# Side-chain swaps in a minibinder for a RinA family activator

A phenylalanine on the target's first helix marks the binding site, flanked by aliphatic residues and arginines. The target was a RinA family phage transcriptional activator from Carnobacteriaceae, possibly a single domain of it, and the binder was a helical protein of 83 residues. All structures and outcomes here were computed, and no affinity was measured.

Target sequence: MRKGTYSFIEQTLLDYNEIDKHIKNRVEEITYPVSIPDDNIGGSSAGTISNPTERLAVTIIDDMLISNLNRTKNVVDEVLEGLEPDARKVIYLYYIDSPRKYTWTGVALESNFSESYCRKIRNVVFEKIAKKLGMPI

Starting binder: SLEVQLELLMALAQQLLAQILEIRRRRRRGGEEEEKRLSYLFFNVISYYLHIVEQYAEATGDEAAAREYRRQADAAVDAFDSN

Predicted starting complex, target first:
Amino acid sequence: MRKGTYSFIEQTLLDYNEIDKHIKNRVEEITYPVSIPDDNIGGSSAGTISNPTERLAVTIIDDMLISNLNRTKNVVDEVLEGLEPDARKVIYLYYIDSPRKYTWTGVALESNFSESYCRKIRNVVFEKIAKKLGMPI
Amino acid sequence: SLEVQLELLMALAQQLLAQILEIRRRRRRGGEEEEKRLSYLFFNVISYYLHIVEQYAEATGDEAAAREYRRQADAAVDAFDSN
């Protein structure tokens, strides 16, 4: 698997619980544009957008990224739902329940699998996610 | 149109790639965090771009154009991985 594709999937899994928060917060931002007057509080010193074309381009990019986060989460959900419960536990222990807490040795101990088998599960899951996303493998 | 979306997404991907490669060239302290953030964003854009290419192929039947769009994404990822 390409290094960049692997890293993207890994970061997506590490952020799995935050994806819903990101989507929820962004939807609120979109639903509030009418309640935010144009330039009344131009006191935002950071990230000032000086013209309508540039502001529209930023909005379009943000909407595209939120849409892709939702699509990516749905792909991850589908792949995880398709796993045997014991295999799913391996992925949840390492990436989702307590991200960055366990080593693969720790996951193996908690799941009663060998470390090698846990890494095989990860590799299979990553390939399934990459294929469903259409990412370069 | 889907063609406009594809052009915007690839332009964004190329801008992100240029920033990532510049960070790698400079090797500044603290650049790893920014590079990781930009890299995640870059692949998010590439992923969505390829999703839109799929929609474009289904909508138009223009498989030659779809192959060219995919080639551009492959080239961008190759440049990311090779540098």

The binder's second helix ran across target Phe8, Leu65 and Asn68. Its first helix met target Ile61 and Met64, and its third reached target Arg2 and Gly4. Each variant was compared with its parent, the best design up to that point. Swapped residues always belong to the binder, and their contact partners to the target.

## Asp81 to Asn

Asp81, in the third helix, hydrogen-bonded to the backbone of target Gly4. With Asn there, predicted affinity fell steeply relative to the parent. The amide only grazed Lys3 and Gly4. These residues begin a helix, where exposed backbone NH groups probably favor a negative charge.

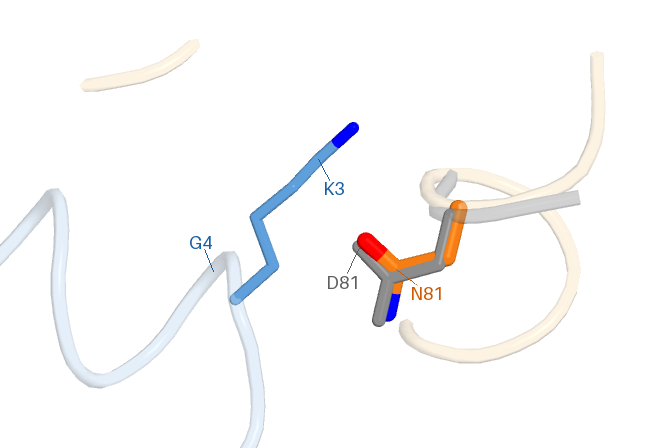
Asp81 to Asn near target Lys3 and Gly4, with the old side chain gray, the new one orange and target residues blue. The close-ups each come from a single predicted structure, whose polar contacts are dashed; the text follows the consensus of the predictions, so the two can differ.

## Phe43 to His and Asp78 to Glu

Phe43, in the second helix, lay against target Gly4 and Phe8, while Asp78, in the third, formed a salt bridge with Arg2. By the model's reckoning, this variant was a much weaker binder than the parent. It could not be placed reliably, leaving no contacts to interpret.

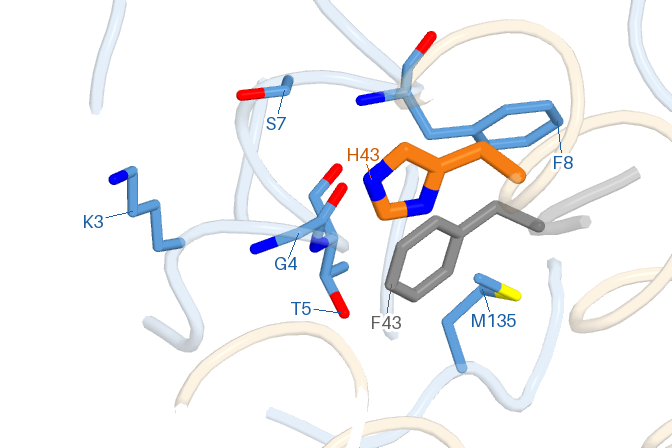
Phe43 to His, overlaid on the parent's pose near target Gly4 and Phe8.

## Asp78 to Glu

Next, the acid paired with target Arg2 was lengthened on its own. Predicted binding was roughly preserved. Glu kept the salt bridge, although binder Asp81 lost its bond to Gly4. This tolerance implicated His43 in the previous result, perhaps because a polar ring suited the surface of Phe8 poorly.

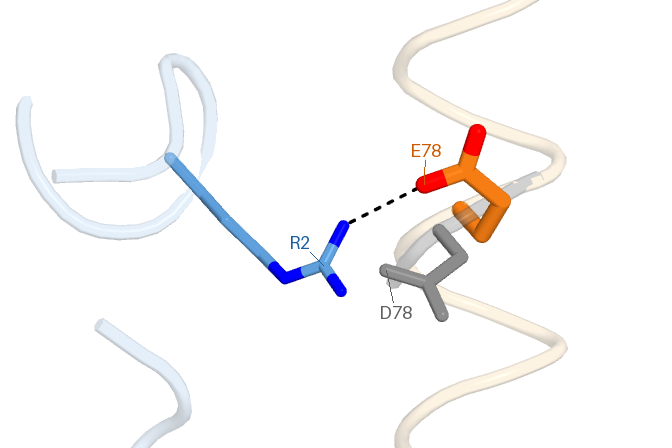
Asp78 to Glu beside target Arg2.

## Tyr40 to Leu, Ser47 to Met, Phe80 to Met and Asp81 to Gly

In the second helix, Tyr40 covered target Phe8 and Gln11 and hydrogen-bonded to Thr12, while Ser47 bonded to Arg71. Phe80 and Asp81 both met Gly4. Together, the swaps made the modelled interaction weaker. Met47 reached Phe8, Asn68, Leu133 and Met135, but Leu40 retained only Phe8, and positions 80 and 81 largely disengaged. The losses apparently outweighed the new packing.

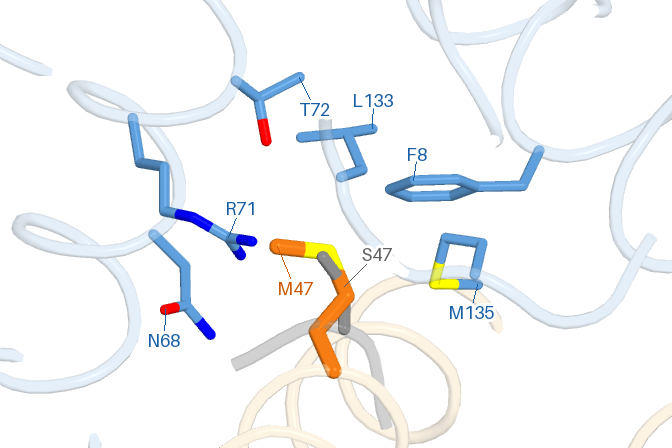
Ser47 to Met among target Phe8, Asn68, Arg71, Leu133 and Met135.

## Leu50 to Asn and Val77 to Glu

Leu50, in the second helix, rested on target Met135 and Pro136, and Val77, in the third, on Arg2. In the prediction, this variant looked like a step backward. Glu77 gained a salt bridge to Arg2 and a hydrogen bond to Thr5, whereas Asn50 merely brushed Gly134. The polar gains may not have repaid the lost hydrophobic contact.

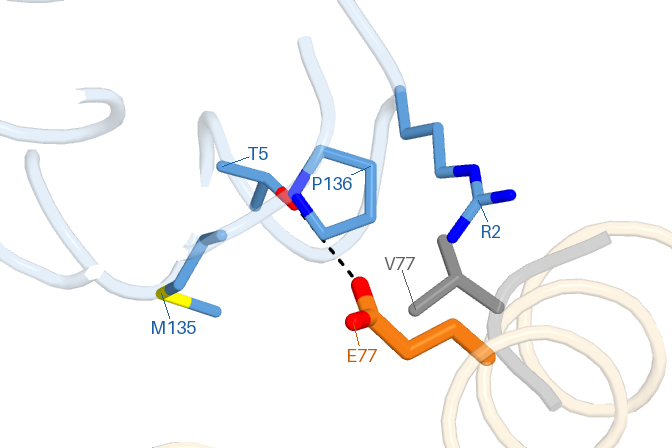
Val77 to Glu near target Arg2, Thr5, Met135 and Pro136.

## Asp78 to Ser

This swap removed the charge that paired with target Arg2. The variant was expected to bind about as avidly as the parent. Ser hydrogen-bonded to the same arginine, suggesting that a neutral polar partner sufficed. The starting design remained the parent.

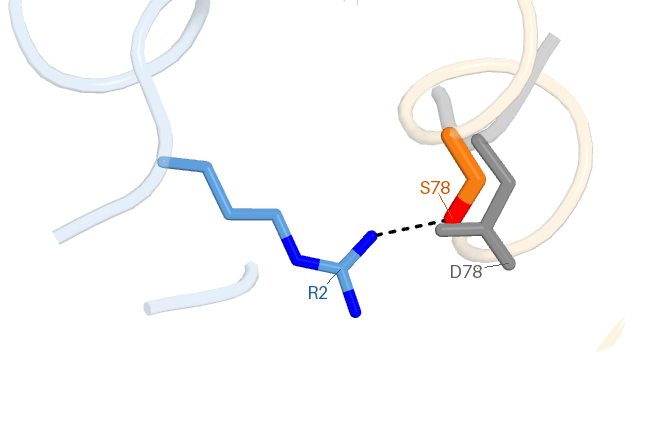
Asp78 to Ser beside target Arg2.

## Phe43 to Leu and Asn44 to Leu

Phe43 covered target Gly4 and Phe8, while neighboring Asn44 lay against Phe8 and Leu65 and hydrogen-bonded to Asn68. Predicted affinity rose, and this variant became the parent. Leu43 kept both contacts. Leu44 gave up the side-chain hydrogen bond, kept the backbone one, and packed among Phe8, Leu65, Asn68 and Leu69. A hydrocarbon plausibly suited this largely nonpolar pocket better than an amide, though neither swap was tested alone.

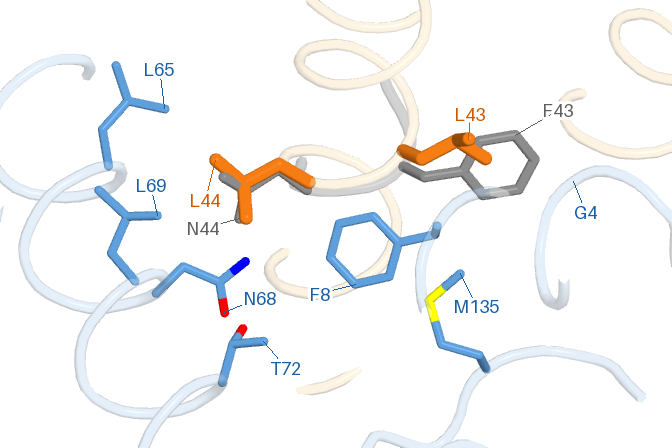
Phe43 to Leu and Asn44 to Leu against target Gly4, Phe8, Leu65, Asn68 and Leu69.

## Leu41 to Phe and Leu44 to Val

Leu41, also in the second helix, touched target Leu65, and Leu44 filled the adjacent pocket. The model judged this variant a far weaker binder than the parent. Phe41 still touched Leu65, but Val44 lost Phe8, Leu69 and the backbone bond to Asn68. Valine was probably too short, although the added bulk at 41 may have contributed.

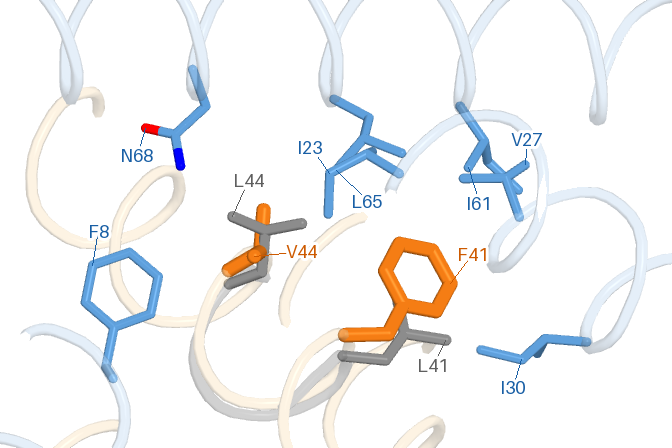
Leu41 to Phe and Leu44 to Val near target Phe8, Leu65 and Asn68.

## Leu12 to Tyr

Leu12, in the first helix, sat against target Ile61. With Tyr, predicted binding was greatly diminished. The ring found no stable partner, the binder shifted, and contacts with Leu65, Arg71 and Pro136 were lost. An aromatic side chain may have been too bulky here.

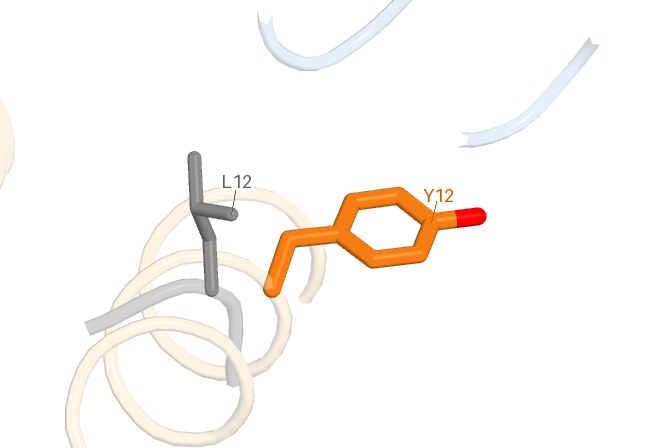
Leu12 to Tyr, with the parent overlaid on the new pose and no target residue near enough to draw.

## Tyr40 to Phe and Leu43 to Phe

Tyr40 contacted target Phe8, Gln11 and Thr12, and Leu43 contacted Gly4 and Phe8. Relative to the parent, the pair weakened the computed interaction. Phe40 lost the hydrogen bond to Thr12 but reached Leu69, and Phe43 added Met135. Contacts also rearranged along the binder's third helix, but none of this clearly explained the decline.

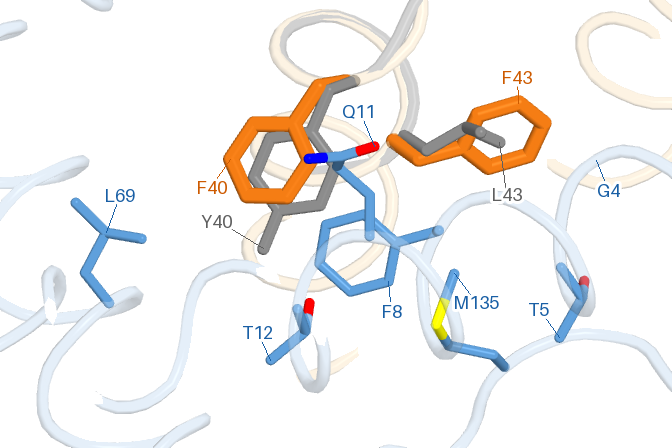
Tyr40 to Phe and Leu43 to Phe near target Gly4, Phe8, Thr12, Leu69 and Met135.

## Tyr40 to Phe, Leu41 to Asp, Val45 to Ala and Tyr48 to Arg

All four positions lay in the second helix. Tyr40 met target Phe8, Gln11 and Thr12, Leu41 touched Leu65, Val45 had no consistent partner, and Tyr48 covered Met64 and Asn68. The modelled variant looked like an improvement and became the parent.

Phe40 again reached Leu69, Asp41 formed a salt bridge with Arg26, Ala45 grazed Leu65, and Arg48 lay along Asn68. Binder His51 gained a hydrogen bond to Arg71 as Ser47 lost one. The new charge pair was a plausible contributor, but no swap could be credited individually.

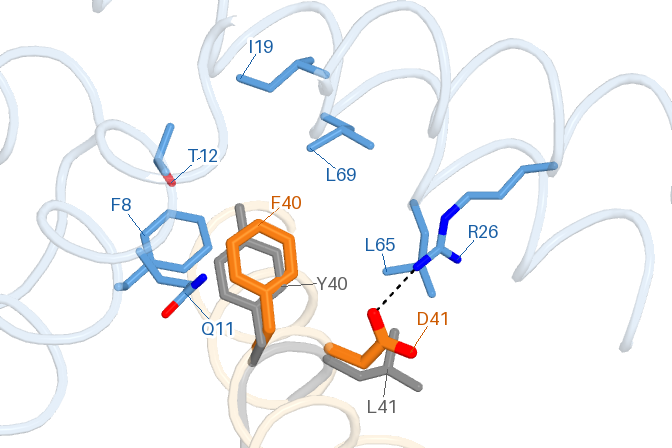
Tyr40 to Phe and Leu41 to Asp near target Phe8, Arg26, Leu65 and Leu69.

## Phe80 to Asp and Asp81 to Leu

Phe80 lay on target Gly4, while Asp81 touched Lys3 and bonded to the Gly4 backbone. This variant was expected to bind far less avidly than the parent. No dependable pose emerged. An acid at 80 evidently did not make up for losing both the ring and the acid at 81.

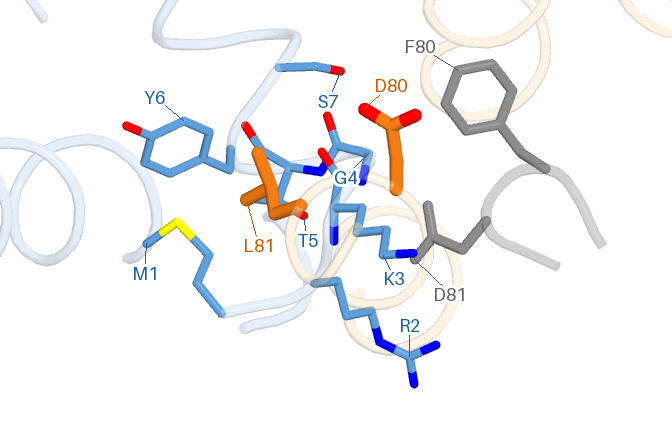
Phe80 to Asp and Asp81 to Leu, overlaid on the parent's pose near target Lys3 and Gly4.

## Asp74 to Val

Asp74, in the third helix, formed a salt bridge with target Arg2. With Val, predicted affinity rose, and the swap was carried into the parent. Val only skimmed Arg2 and Pro136, so the contacts did not explain the gain. With binder Asp78 nearby, the acid may have been redundant.

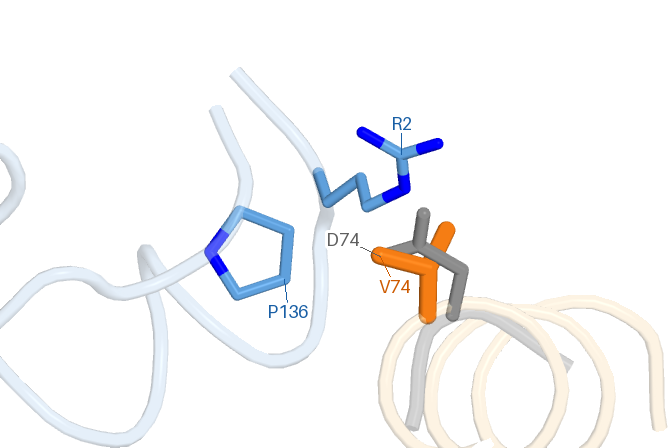
Asp74 to Val near target Arg2 and Pro136.

## Leu12 to Phe, Leu43 to Tyr, Arg48 to Ile and Asp81 to Gln

In this parent, Leu12 touched target Leu65, Leu43 met Gly4 and Phe8, Arg48 met Met64 and Asn68, and Asp81 bonded to the backbone of Lys3 and Gly4. By the model's reckoning, the variant bound far more weakly. The pose moved: Phe12 met Ile61, Tyr43 added Thr5 and Met135, Ile48 kept its partners, and Gln81 bonded to Arg2 instead. Both a ring at 12 and a neutral amide at 81 had fared badly alone, making them likely suspects.

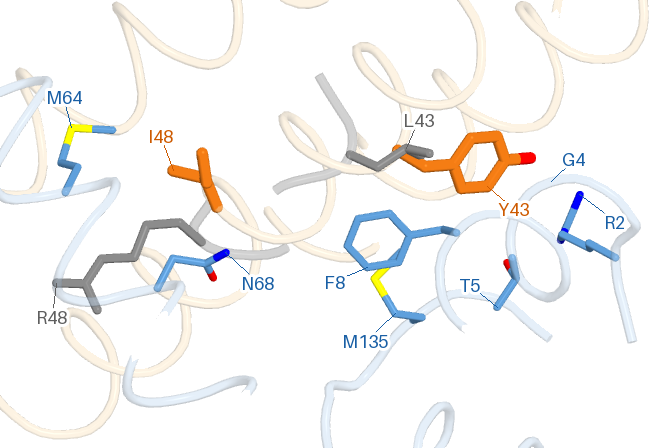
Leu43 to Tyr and Arg48 to Ile near target Thr5, Phe8, Met64, Asn68 and Met135.

## Phe40 to Leu

Phe40 nestled against target Phe8, Gln11 and Leu69. Computed binding was sharply diminished by the swap. The binder moved, leaving Leu40 against a different patch formed by Lys24, Glu28 and Tyr32. Hydrophobicity alone seemed insufficient, and the broad ring probably helped anchor the pose.

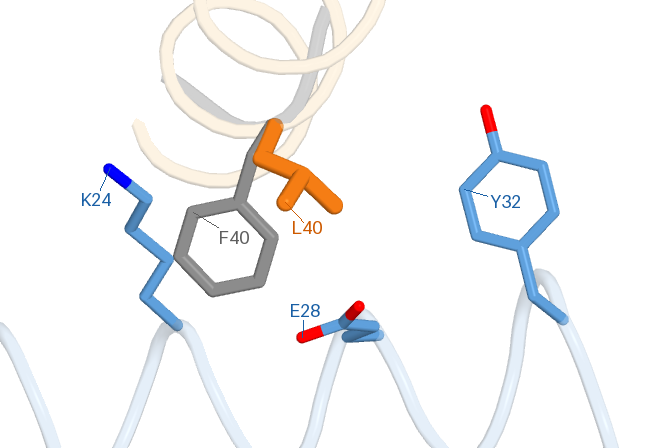
Phe40 to Leu near target Lys24, Glu28 and Tyr32, with the parent overlaid on the new pose.

## Leu9 to Met and Phe80 to Tyr

Leu9, in the first helix, touched target Met64, and Phe80 covered Gly4. These swaps left the predicted interaction neither appreciably stronger nor weaker, and were not kept. Met9 added Leu65, and Tyr80 stayed on Gly4. Each presumably preserved the character of the side chain it replaced.

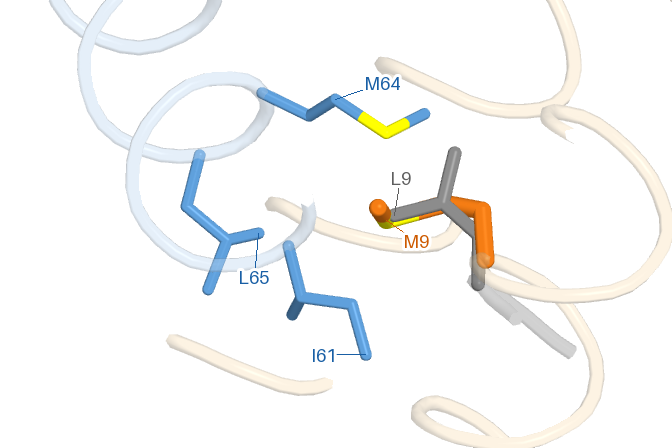
Leu9 to Met near target Ile61, Met64 and Leu65.

## Ser47 to Tyr

Ser47 now hydrogen-bonded to target Asn68 and touched Met135. In the model, the Tyr variant looked like a large step backward. Yet the ring contacted Asn68, Arg71, Leu133 and Met135 and hydrogen-bonded to Arg71. These contacts did not account for the loss, though crowding would also fit the earlier variant containing Met47.

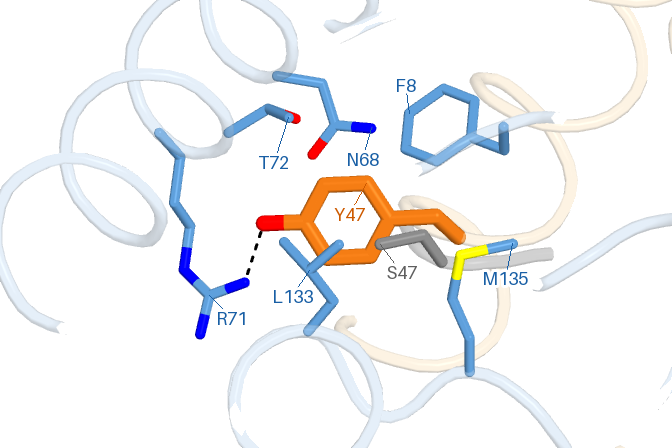
Ser47 to Tyr among target Asn68, Arg71, Leu133 and Met135.

## Phe40 to Tyr and Ile46 to Asn

Phe40 lay against target Phe8, Gln11 and Leu69, while Ile46, in the same helix, scarcely reached Met135. The variant was expected to bind about as avidly as the parent, which was retained. Tyr40 kept the packing and regained the hydrogen bond to Thr12, and Asn46 had no lasting contact. The ring at 40 apparently mattered more than its hydroxyl.

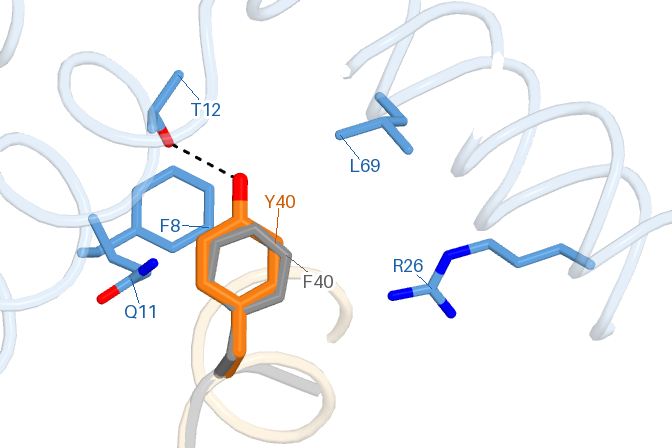
Phe40 to Tyr near target Phe8, Gln11, Thr12 and Leu69.

## The resulting design and the target's preferences

The best design was the Asp74 to Val variant, which also carried Phe40, Asp41, Leu43, Leu44, Ala45 and Arg48. Its interface was modelled with confidence, and it was predicted to bind far better than the start.

Final binder: SLEVQLELLMALAQQLLAQILEIRRRRRRGGEEEEKRLSFDFLLAISRYLHIVEQYAEATGDEAAAREYRRQAVAAVDAFDSN

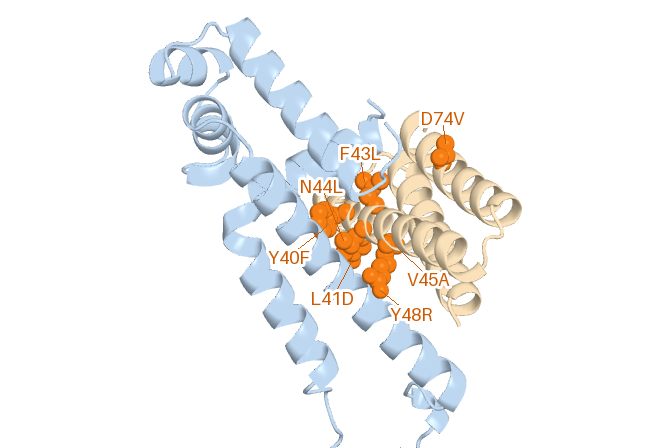
The final complex, with the target pale blue, the binder pale orange and side chains that differ from the start as orange spheres.

The predictions favored a hydrophobic core around target Phe8 and Leu69, built from an aromatic ring at binder position 40 and leucines at 43 and 44. Around it, they favored Leu12 near target Leu65, a small Ser47 near Asn68, and Asp81 against the backbone of Lys3 and Gly4. Asp41 facing target Arg26, Leu50 on Met135 and a ring at 80 over Gly4 also appeared suitable, although none was tested in isolation. Salt bridges to target Arg2 mattered less, since position 78 accepted Glu or Ser and position 74 did better with Val.

The swaps most clearly disfavored were Leu at 40, Tyr at 12 or 47, and Asn at 81, with His43 and Val44 suspect from combined variants. Extra contacts alone did not reliably improve predicted binding.